The starting design is a 63-residue minibinder that lays a strand and two helices against a thioesterase from Bacteroidota.

The target sequence: MKEFTSNITVQPEHIDYLQHVNNIQYVSWVQDIAIAHWEDAVTPTINKNYFWVLLEHHITYKKPGFLNDVIEVKTYIKENSGVTSKRIVEFYNKKTQTLLASSITTWCLFNQITKKPNRITPEIMNCFK

The starting binder: SPKIISWDGLDTEEEFLEAIDNAIEEVENGLIEFDSEEEREAFERNLRDAQSPDGVEFRNLKR

The two are predicted to dock like this:
């Protein structure tokens, strides 16, 4: 599966009272890069016909992030199974290549019109290859 | 714990809960194929947790 990467420069609004990147901020960034990867991979028509619901999020915090760090965020789809997709997201300090946090999320695909689970089709799977 | 993400198609808690209800109904009616019973059980548990006041935090991600 194709890897998608983006960079985030840590801003003051990302920092908690301990002067570290807020743990909740990583959760938000996981969702941001999943959306960005999907929108980059699929056509506007596919994007309008479906939506994803996050069912489960396991995140592990390894090392703190600090103000002005550049975080390299990498994501890829680990596996698709019927209506679900498991996604890996990893956060690295770009300068040191230290792993700061990692997550695995489980998503369910839904049809936009029926609001029901929809099988991840070969057409959709091919967008991420 | 179950978390909600909303693309362009889900803007409200009511729409989210409708989607979760639909998914539970399809699991109960045997309409979704799973690779194992463990996967089916985990999927159903996550859906029911998403409905439960104790297991769900609704977050409007499209603010």
């Amino acid at each position: 599966m194709k890897e998608f990467t983006s960079n985030i420069t840590v801003q003051p609004e990302h920092i908690d009272y301990l002067q570290h990147v807020n743990n909740i901020q990583y959760v938000s960034w996981v969702q941001d890069i999943a959306i960005a990867h999907w929108e980059d991979a699929v056509t506007p028509t596919i994007n309008k016909n479906y939506f994803w619901v996050l069912l489960e999020h396991h995140i592990t915090y390894k090392k703190p992030g600090f103000l002005n760090d550049v975080i390299e965020v990498k994501t890829y789809i680990k596996e698709n199974s019927g209506v679900t997709s498991k996604r890996i997201v990893e956060f690295y300090n770009k300068k040191t290549q230290t792993l700061l946090a990692s997550s695995i999320t489980t998503w369910c695909l839904f049809n936009q019109i029926t609001k029901k689970p929809n099988r991840i089709t070969p057409e959709i799977m091919n967008c991420f290859k | 714990s179950p978390k909600i993400i909303s693309w362009d198609g889900l803007d409200t808690e009511e729409e989210f809960l409708e989607a979760i209800d639909n998914a539970i109904e399809e699991v109960e009616n045997g309409l979704i194929e799973f690779d194992s019973e463990e996967e089916r059980e985990a999927f159903e548990r996550n859906l029911r947790d998403a409905q439960s006041p104790d297991g769900v935090e609704f977050r409007n991600l499209k603010r």

The binder's first strand rests Ile5 and Trp7 on a target surface that includes Ile35, Trp38, Trp52 and Trp107. Its first helix runs past the target's Phe51, Phe110 and the loop from Lys115 to Pro117, and its second helix sets Phe43 among the target's Leu55, Val83, Thr84 and Cys108. Every structure and binding effect described here is computed, not measured. Each trial makes swaps in the current lead, which at first is the starting design.

Trial 1 changes leucine 47 to lysine in the second helix and arginine 59 to tyrosine in the second strand. The old side chains only graze the target's Leu55 and Gln31, respectively. Placed in the current lead, the pair shifts predicted binding very unfavorably. No reliable pose emerges. A charge beside a hydrophobic patch may be costly, but either swap could be responsible.

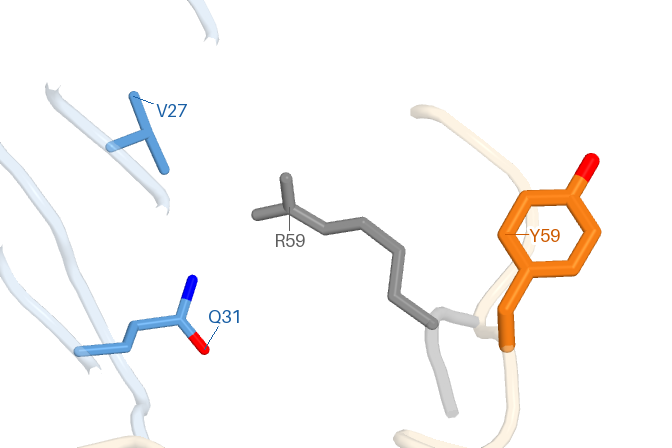
Arginine 59 to tyrosine, laid onto the starting pose near the target's Val27 and Gln31, with the old side chain gray, the new one orange and target residues blue. Throughout, dashed lines are the polar contacts of just the one model drawn; a bond that most other predictions lack is treated as absent in the text.

Trial 2 changes isoleucine 20 to tyrosine in the first helix, where the isoleucine brushes the target's Val53. My read of the prediction: probably a large loss in affinity. The binder has no dependable placement, perhaps because the ring is too bulky for this spot.

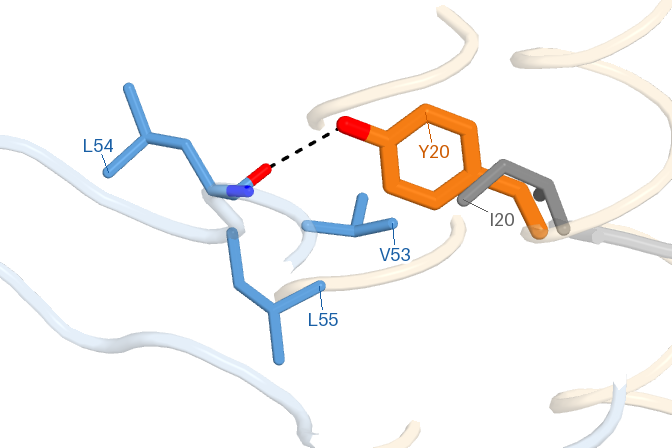
Isoleucine 20 to tyrosine, with the target's Val53, Leu54 and Leu55.

Trial 3 changes serine 1 to leucine and leucine 61 to serine, both in loops. Ser1 has no lasting target contact, and Leu61 grazes the target's Gln31. Relative to the current lead, the pair makes the predicted interaction weaker. Neither new residue holds a contact, and the binder's Ala19 comes off the target's Phe51. These small changes do not show which swap matters.

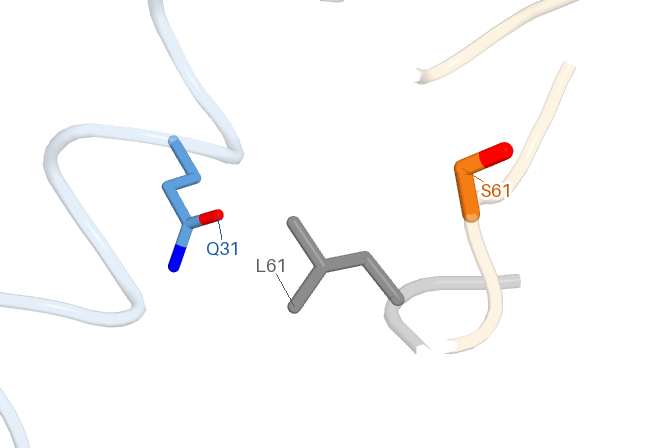
Leucine 61 to serine, beside the target's Gln31.

Trial 4 changes asparagine 22 to tryptophan in the first helix. The asparagine hydrogen-bonds to the backbone of the target's Lys115 and packs against Lys115 and Lys116. The swap shifts modelled binding sharply for the worse, leaving no trustworthy pose. A large ring probably cannot reproduce the close fit and hydrogen bond of a small amide.

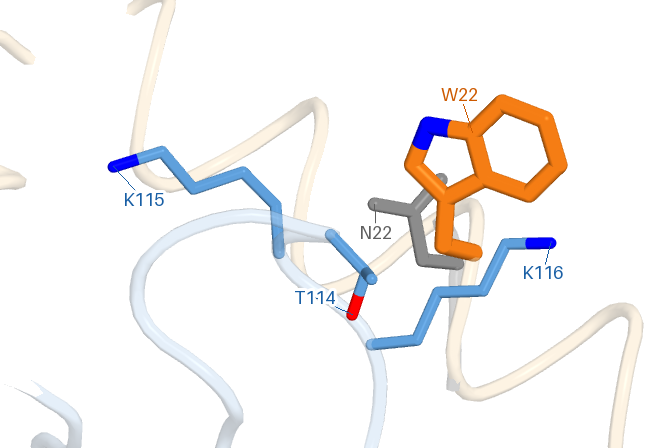
Asparagine 22 to tryptophan, with the target's Thr114, Lys115 and Lys116.

Trial 5 changes glutamate 39 to isoleucine in the second helix. The glutamate hydrogen-bonds to the target's Ser81 but also lies near the like-charged Glu79. I read the prediction as a probable loss in affinity. Ile39 only skims Ser81, and the binder's Asn22 stops packing on the target's Lys115. Removing the repulsion apparently does not make up for losing a polar partner.

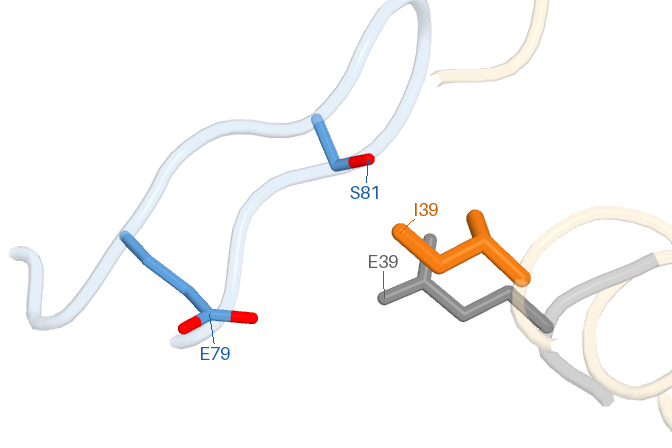
Glutamate 39 to isoleucine, near the target's Glu79 and Ser81.

Trial 6 changes serine 6 to alanine in the first strand and glutamate 26 to methionine in the first helix. Ser6 has no persistent contact, while Glu26 lies against the target's Lys116. Together they make the predicted interaction stronger, and both swaps are carried forward. Ala6 lightly touches the target's Trp52 and Val53, and Met26 covers Pro117 as well as Lys116. The binder's Asp8 also now sits near the target's like-charged Glu39. Methionine plausibly suits the proline ring and the lysine's hydrocarbon stem, although the credit cannot be divided between the swaps.

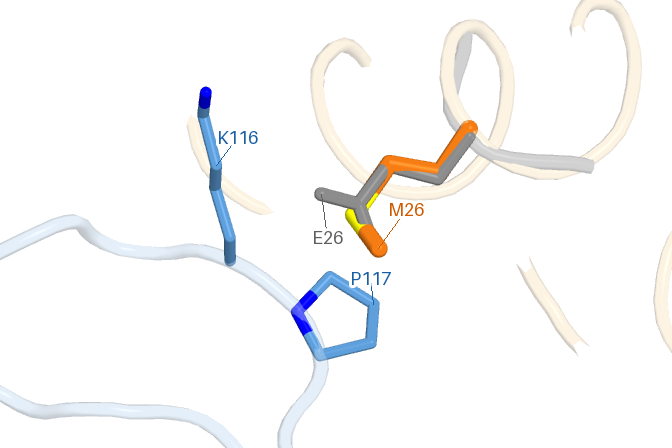
Glutamate 26 to methionine, with the target's Lys116 and Pro117.

Trial 7 changes proline 2 to lysine in the opening loop and asparagine 46 to arginine in the second helix. Pro2 makes no steady contact, while Asn46 packs on the target's Leu55 and hydrogen-bonds to Glu56. In the current lead, these swaps shift predicted binding unfavorably. Lys2 finds no partner. Arg46 packs on both target residues and forms a salt bridge with Glu56, but the binder's Glu39 loses its bond to the target's Ser81. A new salt bridge does not guarantee a gain, though either swap may carry the cost.

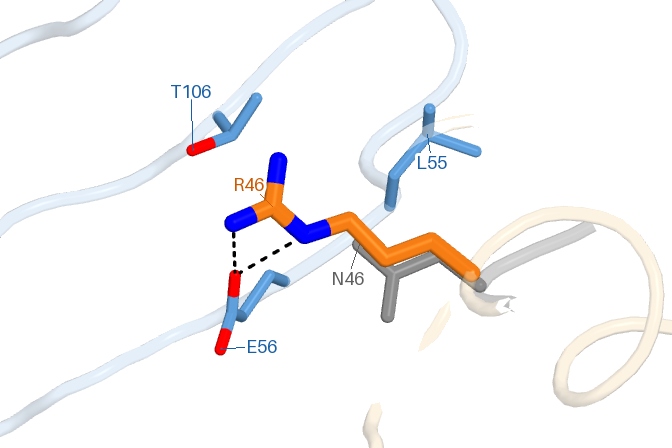
Asparagine 46 to arginine, with the target's Leu55, Glu56 and Thr106.

Trial 8 changes asparagine 46 to aspartate, again at the residue touching the target's Leu55 and Glu56. My read: probably a steep drop in computed affinity. Asp46 still meets Leu55, but the hydrogen bond gives way to a like-charge encounter with Glu56. The two side chains have nearly the same shape, so the likely cause is trading a hydrogen-bond donor for a negative charge.

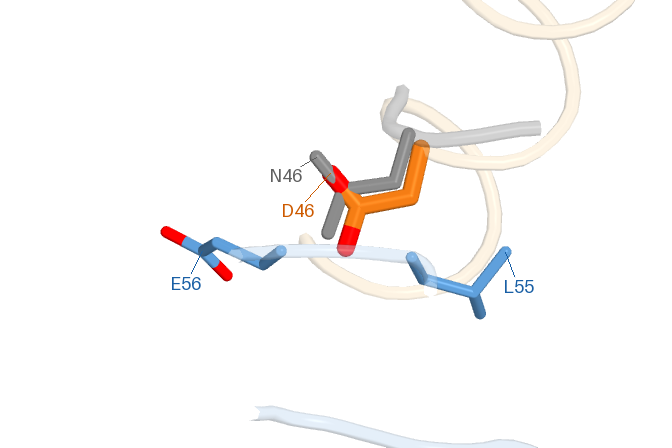
Asparagine 46 to aspartate, beside the target's Leu55 and Glu56.

Trial 9 changes tryptophan 7 to glutamate in the first strand and glutamate 15 to arginine in the first helix. In the current lead, these make only glancing contact with the target's Trp52 and Lys115, respectively. The predicted interaction becomes much weaker, and the pose shifts. Glu7 forms a backbone hydrogen bond with the target's Trp52 and packs on Trp52 and Trp107, while Arg15 holds no contact. The binder's Leu10 and Asn22 stop packing on the target's Lys115, and its Leu61 leaves Gln31. An acid among aromatic rings and a positive charge near a lysine are both plausible liabilities.

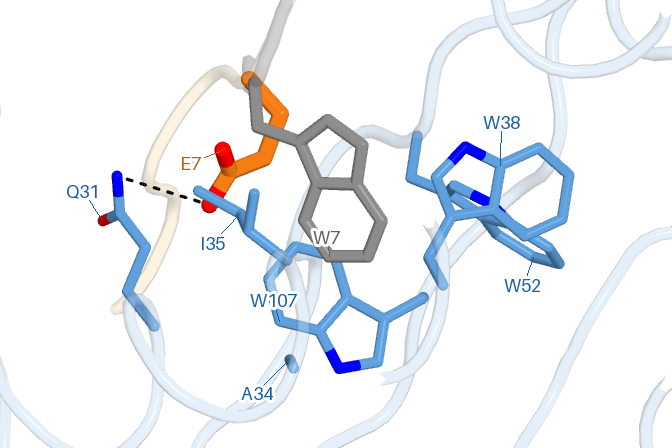
Tryptophan 7 to glutamate, with target residues including Ile35, Trp38, Trp52 and Trp107.

Trial 10 changes isoleucine 4 to phenylalanine in the first strand and alanine 19 to tryptophan in the first helix. Ile4 grazes the target's Leu54, and Ala19 nestles against Phe51 and Phe110. The pair moves modelled binding strongly in the unfavorable direction, with no convincing pose. Tryptophan may overfill the space that alanine occupies, but this trial does not isolate it.

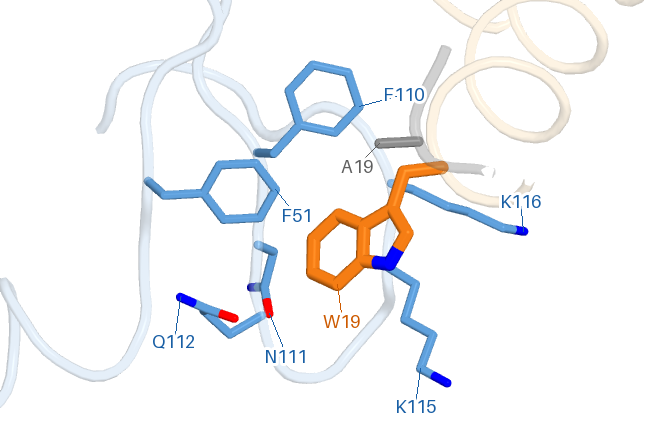
Alanine 19 to tryptophan, with the target's Phe51, Phe110 and neighboring loop residues.

Trial 11 changes leucine 47 to proline, at the second-helix position that brushes the target's Leu55. I read the prediction as probably a large loss in affinity. The complex has no reliable arrangement. Proline tends to disrupt helices and, like the earlier lysine, removes a leucine that may support the fold.

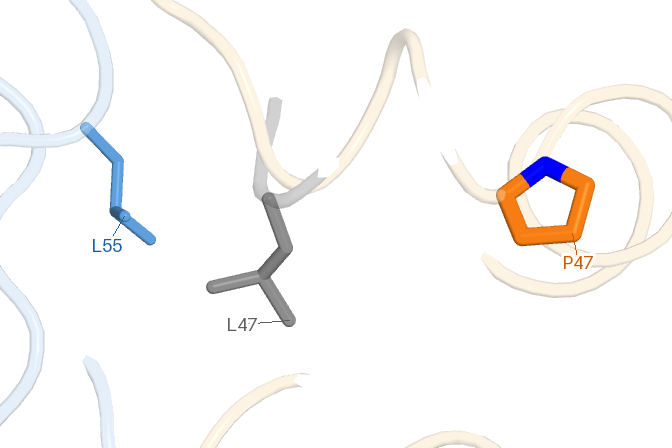
Leucine 47 to proline, laid onto the current lead's pose beside the target's Leu55.

Trial 12 changes asparagine 22 to leucine, replacing the amide that bonds to the target's Lys115 backbone and packs on Lys115 and Lys116. Relative to the current lead, the predicted interaction is far weaker, and no pose is dependable. Leucine is much closer to asparagine in size than tryptophan is, so the lost hydrogen bond is a better shared explanation than bulk.

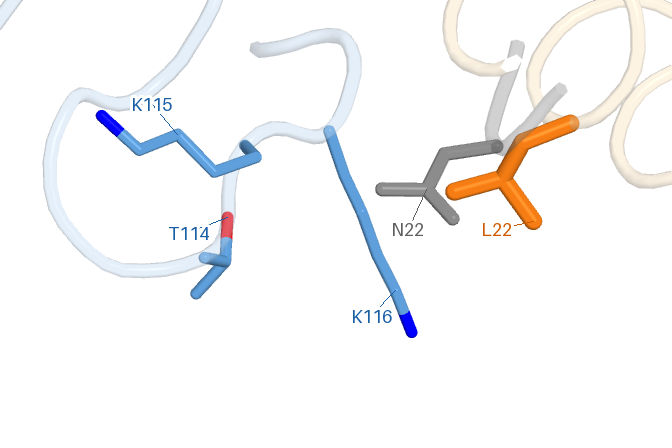
Asparagine 22 to leucine, with the target's Thr114, Lys115 and Lys116.

Trial 13 changes glutamate 39 to arginine and phenylalanine 43 to valine in the second helix. Glu39 bonds to the target's Ser81, and Phe43 sits among Leu55, Val83, Thr84 and Cys108. The swaps shift predicted binding heavily for the worse, and the binder finds no settled position. Valine may leave the hydrophobic site underfilled, and arginine may repel the target's Lys86; the two effects cannot be separated.

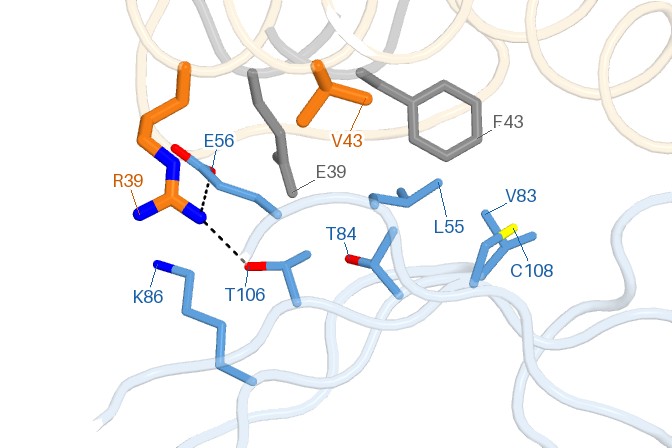
Phenylalanine 43 to valine and glutamate 39 to arginine, with target residues including Leu55, Val83, Thr84, Lys86 and Cys108.

Trial 14 changes aspartate 8 to tyrosine in the first strand, where the aspartate lies near the target's like-charged Glu39. My read of the prediction: probably a large gain in affinity, and the swap joins the current lead. Tyr8 packs on the target's Ile35, Trp38 and Glu39, hydrogen-bonds to Glu39 and Asn47, and pairs backbone to backbone with Trp52. Elsewhere, the binder's Glu15 and Glu18 settle against the target's Lys115, and the binder's own Glu39 trades its Ser81 bond for a salt bridge with the target's Lys86. Tyrosine likely helps by removing a repulsion while offering a ring to the hydrophobic surface and a hydroxyl to its polar rim.

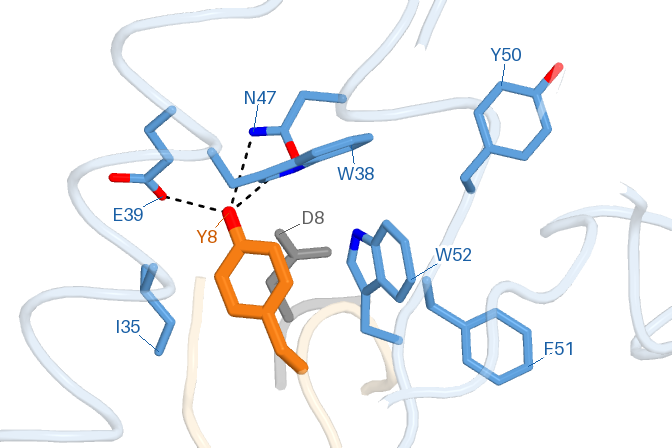
Aspartate 8 to tyrosine, with target residues including Ile35, Trp38, Glu39, Asn47 and Trp52.

Trial 15 changes isoleucine 32 to methionine and leucine 61 to asparagine, both in loops. Ile32 rests on the target's Val83 and Pro117, and Leu61 now packs on Gln31, Ile35 and Trp107. The pair makes the computed interaction weaker. Met32 keeps the same partners, while Asn61 bonds to Gln31 and touches Ile35 but leaves Trp107. Despite some extra packing by the binder's Trp7 and Tyr8, its Glu39 salt bridge and its Arg59 bond to the target's Gln31 disappear. Reduced hydrophobic cover at position 61 may contribute, though neither swap is tested alone.

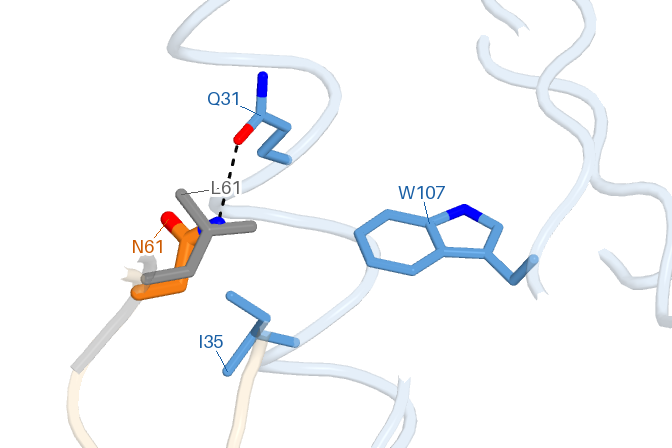
Leucine 61 to asparagine, with the target's Gln31, Ile35 and Trp107.

Trial 16 changes asparagine 46 to phenylalanine, replacing the residue that touches the target's Leu55 and bonds to Glu56. In the current lead, this shifts predicted binding unfavorably. Phe46 packs on the target's Val53 and Leu55 but cannot bond to Glu56, and among other rearrangements the binder's Asp35 loses its hydrogen bond to the target's Ser81. Taken with arginine and aspartate, this suggests the position prefers a compact, neutral hydrogen-bond donor.

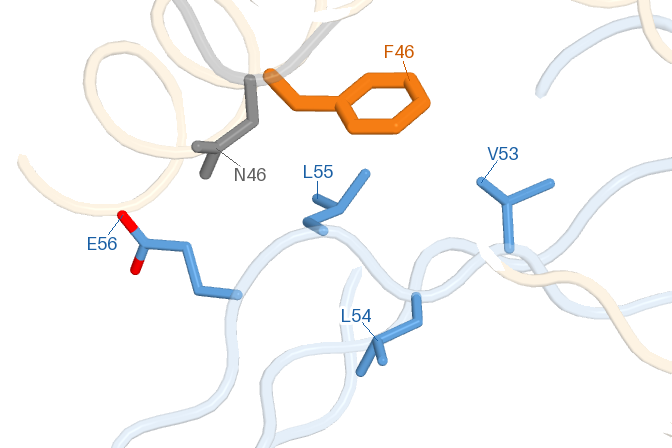
Asparagine 46 to phenylalanine, along the target's Val53, Leu54, Leu55 and Glu56.

Trial 17 changes tyrosine 8 to aspartate in the first strand and valine 27 to leucine in the first helix. Tyr8 engages the target's Ile35, Trp38, Glu39, Asn47 and Trp52, whereas Val27 has no regular contact. I read the prediction as a probable loss in affinity. Asp8 keeps Ile35 and the backbone bond to Trp52, but loses the other interactions and again faces the target's acidic Glu39. Leu27 gains no contact, and the binder's salt bridge to the target's Lys86 is lost. The reversal at position 8 is the likely cause, consistent with trial 14.

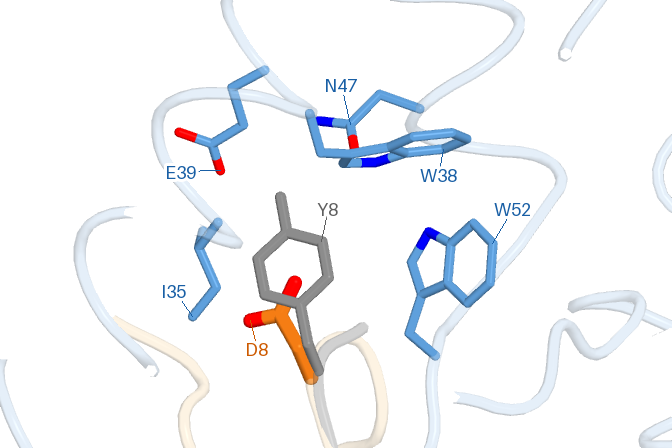
Tyrosine 8 to aspartate, with the target's Ile35, Trp38, Glu39, Asn47 and Trp52.

Trial 18 changes leucine 10 to methionine in the loop after the first strand, where leucine lies against the target's Phe51 and Lys115. Relative to the current lead, the predicted interaction is weaker. Met10 keeps only Phe51. The binder's Ile5 gains the target's Leu55, but its Glu15 and Glu18 leave Lys115 and its Glu39 loses the salt bridge. Leucine's branched shape may help hold the lysine where the helix can reach it.

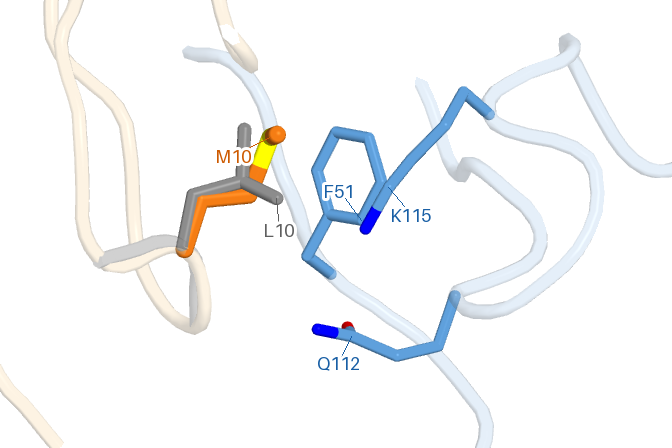
Leucine 10 to methionine, with the target's Phe51, Gln112 and Lys115.

The best design overall comes from trial 14 and carries serine 6 to alanine, aspartate 8 to tyrosine and glutamate 26 to methionine. It is predicted to bind far better than the start, with a confidently modelled interface.

Its sequence: SPKIIAWYGLDTEEEFLEAIDNAIEMVENGLIEFDSEEEREAFERNLRDAQSPDGVEFRNLKR

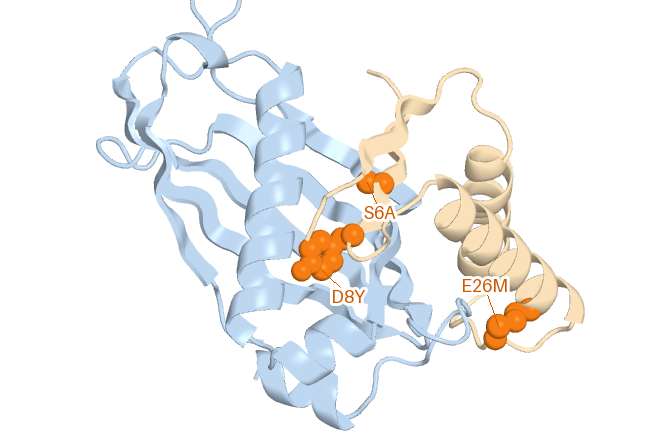
The final complex, with the target pale blue, the binder pale orange and the side chains that differ from the start shown as orange spheres.

The predictions favor a binder whose first strand pairs with the target's backbone at Trp52 and Leu54, with tyrosine at binder position 8 reaching the target's Ile35, Trp38, Glu39 and Asn47. They favor small amides at binder positions 22 and 46, bonding to the target's Lys115 backbone and Glu56, respectively. Leucine at position 10 suits the target's Phe51 and Lys115, and glutamate at position 39 offers a partner to the target's Ser81 or Lys86. With less certainty, because the evidence comes from paired swaps, they favor the binder's small Ala6 and Ala19, its aromatic Phe43, and its hydrophobic Met26 and Leu61. They disfavor acids facing the target's Glu39 or Glu56, hydrophobic replacements for the binder's hydrogen-bonding side chains, a bulky ring at binder position 20, and proline at position 47.